The starting design is a 65-residue minibinder that sets two helices against a SMODS and SLOG-associating 2TM effector domain-containing protein from Streptomyces.

Target sequence: MGSILDVSGELATVGATAASALVVAMAGDGWRGFRGWLGSWFGRGGESAAARQLDRLDRDRAALVAVPEDERADRAGDLSAAWAVRLQDAADEDHEAAQELLDYVKQWRSDHPEAAPQVTVVRQRAEAKGKSHVTQVGRDQTVINPGRS

Starting binder: SEAERRRAEQRRPYTNFFLSKARGSLKALEKAIEEGDEEAIRQVLKIFKTRLEDHLEDLARVDAQ

Predicted starting complex, target first:
Amino acid sequence: MGSILDVSGELATVGATAASALVVAMAGDGWRGFRGWLGSWFGRGGESAAARQLDRLDRDRAALVAVPEDERADRAGDLSAAWAVRLQDAADEDHEAAQELLDYVKQWRSDHPEAAPQVTVVRQRAEAKGKSHVTQVGRDQTVINPGRS
Amino acid sequence: SEAERRRAEQRRPYTNFFLSKARGSLKALEKAIEEGDEEAIRQVLKIFKTRLEDHLEDLARVDAQ
């Protein structure tokens, strides 16, 4: 009973799990390995599908590493939220692909223990993007923060 | 024409996929509006935008064949 629910839960969020690791890899060591693996993974839909996703990955990485350090956490959160959609949508079409993605990300995180704090922060930022959007719309972040008593 | 028919057939899986996800976005949006959750509304719209822009790129590739 619990095993079935655990597998469904992990696969239901595999896109978000993978996206946070991916975005950390974009800014650090291990980018080439992760990118190469994703190229093969997206390639199950054909060479054109893989080429499109690799182009998106390269553009997003270039944008991430180009921003000032004080903007990088917000950009990483935004990128993680977008890639969670793309990865989850692909995983939802193919159960074997979903399991492969989950296994790869678990292995990648095991191989990069130094990345664990950053992966956690990026995932938390991506999940909190609603709060960031409210603040951005308001423009006056110092005025609206009633939950900080 | 036969070429137009072939491109229409190639577009159909992409369009069916996008429409399925768009229905989910609509349900999520209706729930977020009912709950008054402005953060969820913006999140749903960002997700929809990502899917729409990706979908348009996919269609452009089919049309170029």

Helix 2 makes most of the contacts. Its D54, E57 and D58 face a basic target patch formed by R52, R56 and R86, while its I47 and R51 rest against target V85. Binder R51 also pairs with target D89, part of an acidic patch with D92 and E93 that helix 1 meets through F17 and K21.

All structures and binding outcomes here come from computation, with nothing measured. Each trial mutates the best design so far, called the parent.

## Trial 1: D58W

D58W is predicted to be strongly deleterious. The aspartate forms a salt bridge with target R52, and the tryptophan variant has no reliable pose. Losing the charge, adding bulk, or both could be responsible.

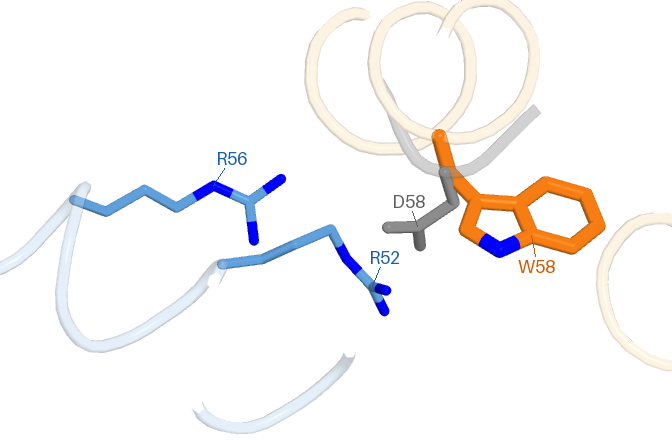
D58W overlaid on the parent's pose near target R52 and R56, with the old side chain gray, the new one orange and target residues blue. In every panel, a dashed line is a polar contact in that particular model; only those that persist from model to model count as bonds in the text.

## Trial 2: R51F/E57D

With R51F/E57D, predicted binding is weaker. In the parent, R51 touches target V85 and pairs with D89, while binder E57 pairs with target R56. The variant cannot be placed confidently. Phenylalanine cannot form a salt bridge and aspartate has less reach, but this trial does not separate their effects.

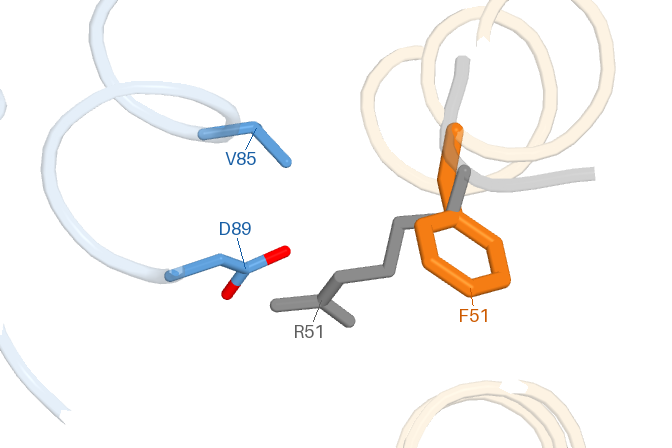
R51F overlaid on the parent's pose, beside target V85 and D89.

## Trial 3: F17Y

F17Y is predicted to be neutral, so F17 stays. Phenylalanine lies against target D89 and E93, whereas tyrosine, in a shifted pose, only grazes these two, R52 and A90. Binder R51 also loses contact with target V85. The added hydroxyl seems to find no useful partner.

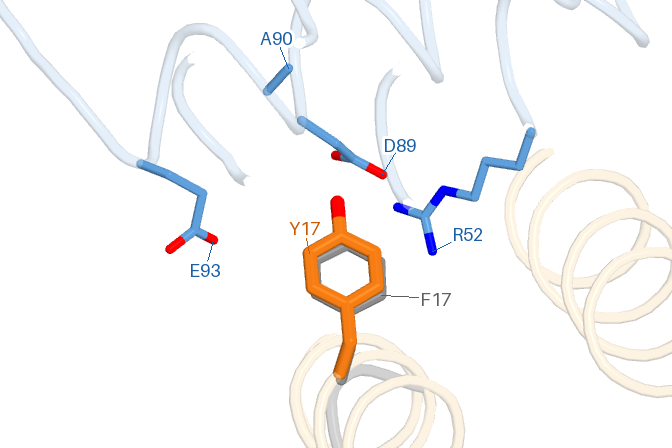
F17Y near target R52, D89, A90 and E93, with the parent overlaid on the new pose.

## Trial 4: F48Y

F48Y improves predicted binding and becomes the parent. Neither ring touches the target consistently, but the pose moves: binder T50 gains target A82, binder F17 leaves target E93, and binder R61 approaches the like-charged target R56 and R59. The benefit is presumably indirect, and these contacts do not clearly explain it.

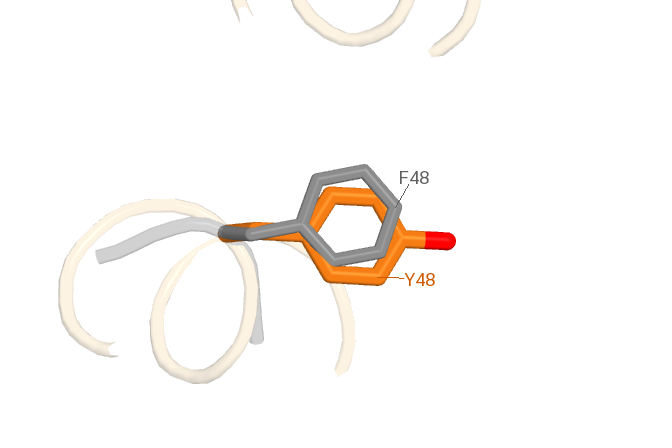
F48Y, with no target residue close enough to draw.

## Trial 5: E57I

Predicted binding is greatly reduced by E57I. The glutamate bridges to target R56 and R59, and with isoleucine no trustworthy pose emerges. A branched hydrocarbon probably suits this spot poorly because it offers the arginines no countercharge.

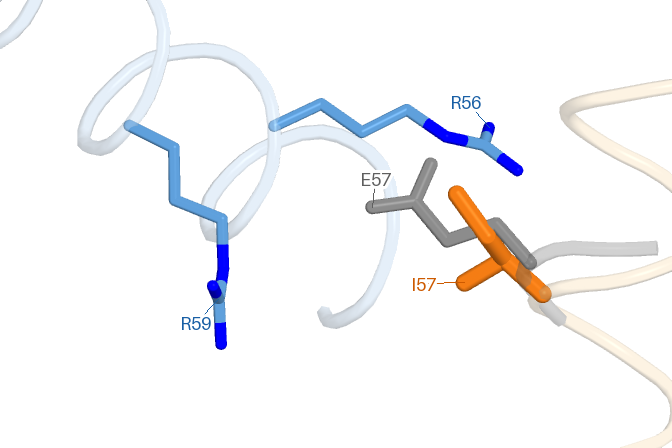
E57I beside target R56 and R59.

## Trial 6: T50I

T50I is predicted to be beneficial and is carried forward. The pose adjusts, but both side chains sit against target A82 and V85. Those partners are nonpolar, so exchanging a hydroxyl for more hydrocarbon plausibly makes a better match.

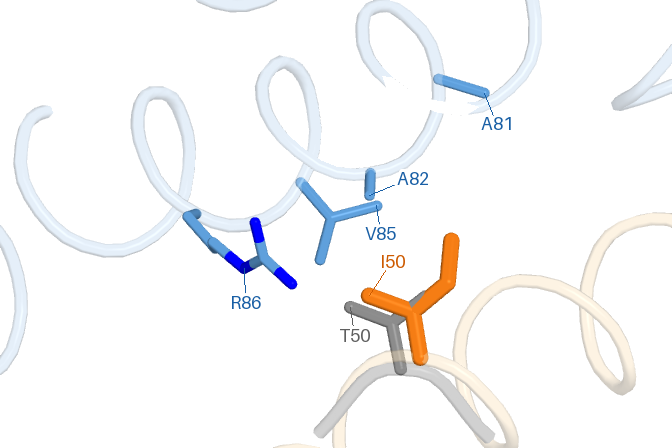
T50I among target A81, A82, V85 and R86.

## Trial 7: D54E

D54E weakens predicted binding. Aspartate forms salt bridges with target R56 and R86, plus a backbone hydrogen bond to R56. In the shifted pose, glutamate still touches R56 but trades those bonds for a hydrogen bond to target Q53. Binder K21 also loses its salt bridge to target D89. With charge conserved, the extra length is the likely problem.

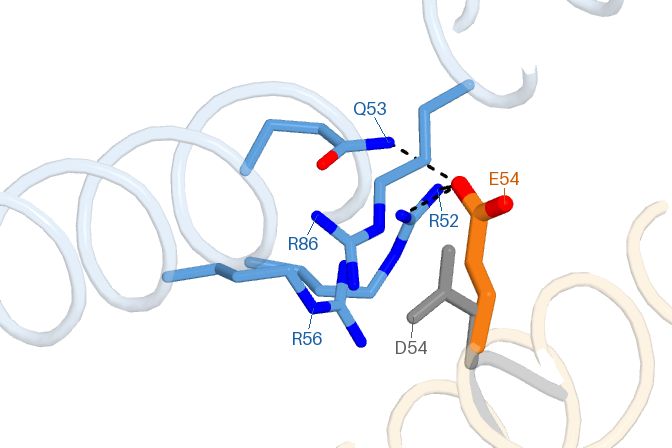
D54E near target R52, Q53, R56 and R86, with the parent overlaid on the new pose.

## Trial 8: K21Y

With K21Y, predicted binding is much weaker. Lysine pairs with target D89 and E93, while tyrosine hydrogen bonds to target D89 and R139. The binder shifts, picking up other contacts but pulling its I50 off target V85. The new interactions apparently cannot replace the lost charge pairing and packing.

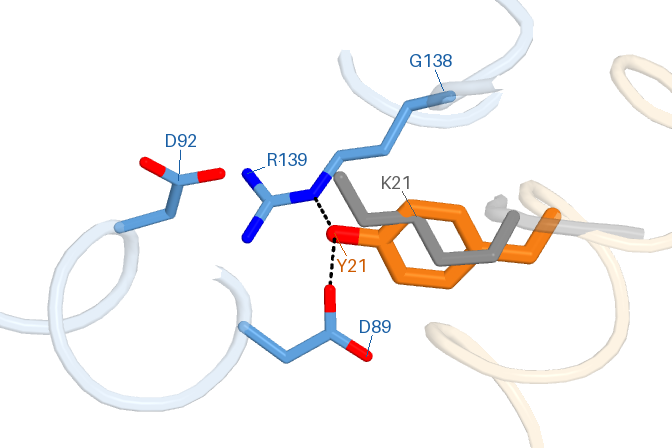
K21Y near target D89, D92, G138 and R139, with the parent overlaid on the new pose.

## Trial 9: E57D

E57D alone leaves predicted binding essentially unchanged and is not kept. The shorter acid retains both salt bridges, to target R56 and R59. This points toward R51F as the trouble in trial 2, although the parent has changed since then.

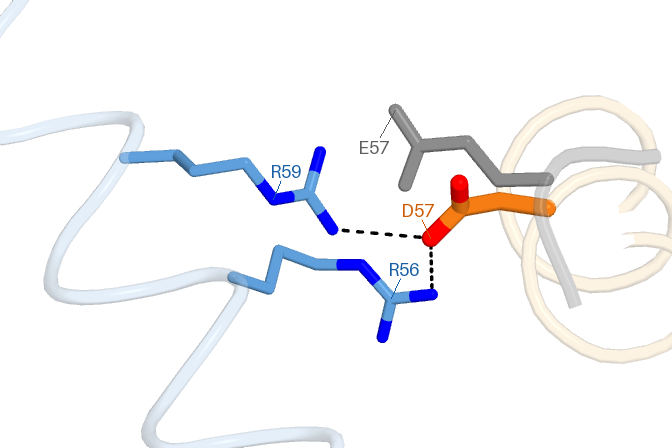
E57D beside target R56 and R59.

## Trial 10: Q43A

The prediction for Q43A is neutral, and the parent stands. Glutamine only brushes target K131, and alanine makes no lasting contact. Although the pose moves, this side chain seems to contribute little.

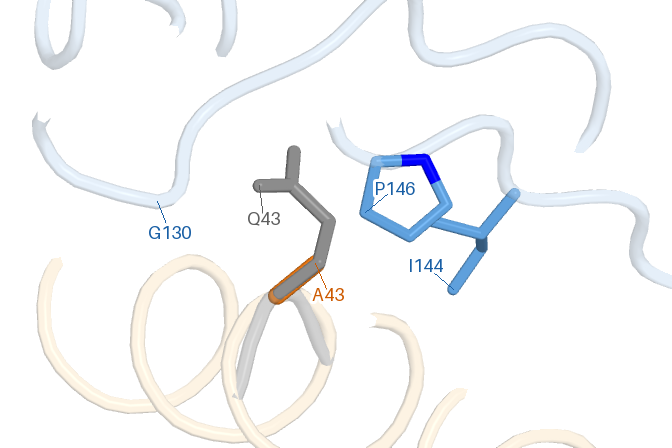
Q43A near target G130, I144 and P146, with the parent overlaid on the new pose.

## Trial 11: R51A

R51A sharply reduces predicted binding. Arginine lies against target V85 and forms a salt bridge with D89, and truncating it leaves no dependable pose. Together with trial 2, this suggests that the position needs a long, positively charged side chain.

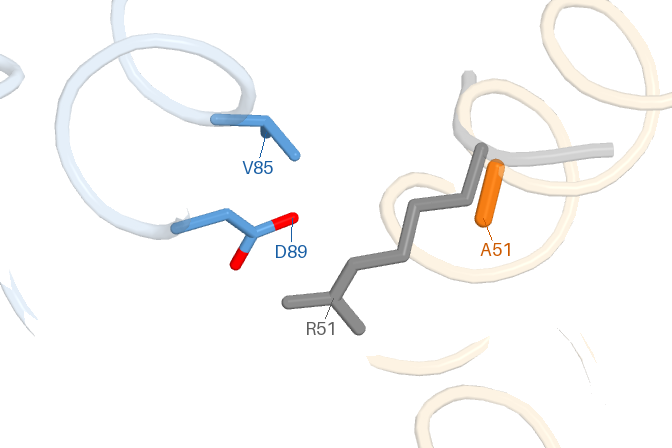
R51A overlaid on the parent's pose, beside target V85 and D89.

## Trial 12: K21R

K21R is predicted to be deleterious. In a shifted pose, arginine keeps the salt bridge to target E93 and still touches D89, but no longer pairs with its charge. The penalty is smaller than for tyrosine, suggesting that positive charge helps and that lysine's compact tip fits better.

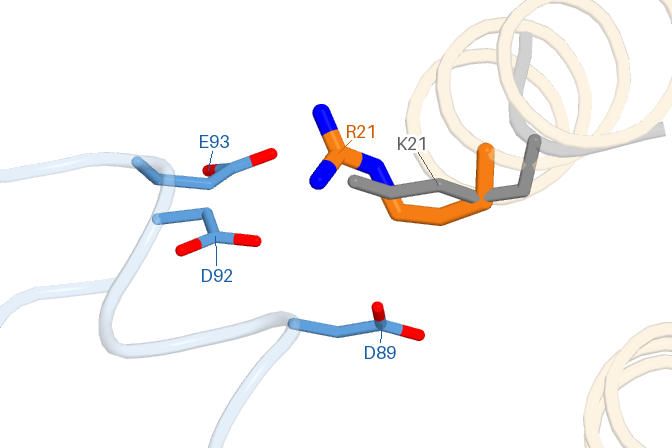
K21R beside target D89, D92 and E93.

## Trial 13: L19E/I47T

L19E/I47T gives stronger predicted binding, and both mutations enter the parent. Position 19 has no stable target contact before or after, and threonine rests on target V85 as isoleucine does. As the pose shifts, binder F17 regains target E93, binder K21 swaps its salt bridge with target D89 for a hydrogen bond to that residue's backbone, and binder R51 leaves V85. Neither mutation can be credited alone.

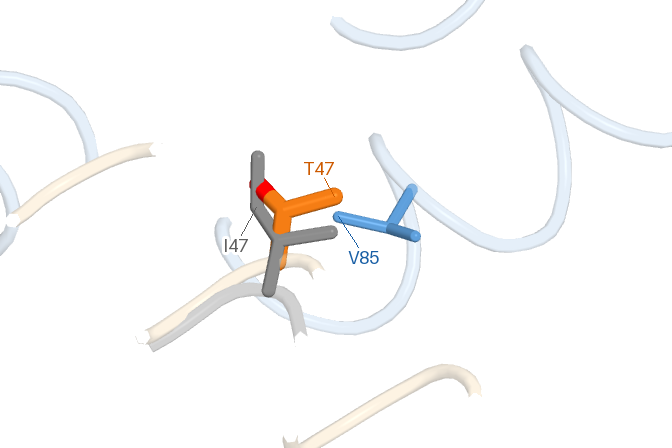
I47T beside target V85.

## Trial 14: R42E

R42E is predicted to be highly deleterious. Both side chains contact target H133 and V134, so the local packing does not explain it. Elsewhere, binder Y14 moves its hydrogen bond from target S48 to R52, and the contacts just gained by binder F17 and K21 disappear. The charge reversal may act indirectly.

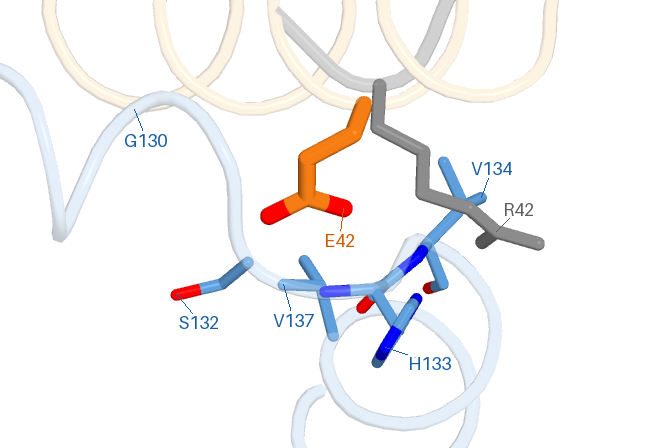
R42E among target G130, S132, H133, V134 and V137.

## Trial 15: E57D

On the current parent, E57D makes predicted binding far weaker. Glutamate now reaches target R52 as well as R56 and R59, while aspartate keeps only the latter two and the pose shifts. Losing R52 may be why a mutation that is neutral in trial 9 is costly here. A result on one parent need not transfer to another.

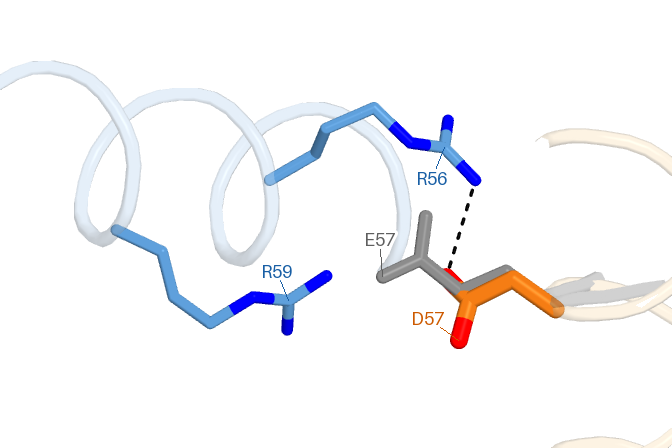
E57D near target R56 and R59, with the parent overlaid on the new pose.

## Trial 16: R61W

With R61W, predicted binding is improved, and the mutation is kept. Arginine pairs with target D55 but sits close to the positive target R52. Tryptophan lies against target A51 and R52, plausibly relieving repulsion while adding a broad packing surface. The gain comes despite losing the D55 pairing and the bridges from binder E57 to target R56 and R59.

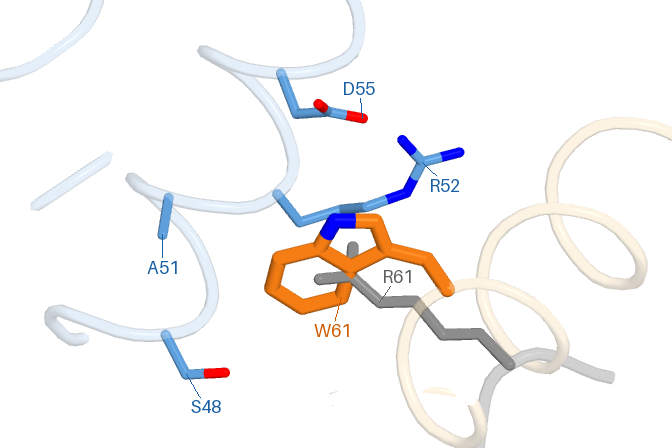
R61W among target S48, A51, R52 and D55.

## The final design

The best design carries L19E/I47T/F48Y/T50I/R61W. Its predicted binding is far stronger than the starting design's, and its interface is modelled with confidence.

Final binder: SEAERRRAEQRRPYTNFFESKARGSLKALEKAIEEGDEEAIRQVLKTYKIRLEDHLEDLAWVDAQ

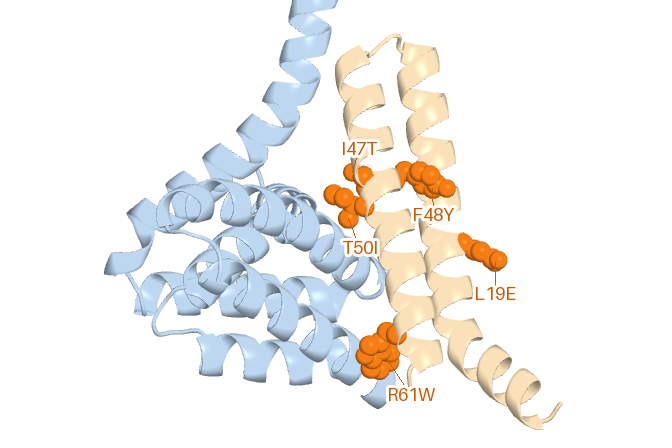
The final complex, with the target pale blue, the binder pale orange and side chains that differ from the start as orange spheres.

## What this target wants

The predictions favor complementary charges around a small nonpolar patch. Binder D54 and D58 engage the target's R52, R56 and R86, with aspartate preferred over glutamate at 54. Binder K21 and R51 engage target E93 and D89, with binder F17 alongside. Between these regions, a hydrophobic I50 covers target A82 and V85, next to binder T47. Toward the edges, the models favor an aromatic W61 against target A51 and R52, and arginine over glutamate at binder position 42, near target V134. Binder Y48 appears to help without steady contact.

The predictions argue against hydrophobic replacements at binder positions 21, 51, 57 and 58. Even charge-preserving swaps need care: K21R and D54E both reduce predicted binding, and glutamate is the safer choice at 57, although it is not among the final interface contacts.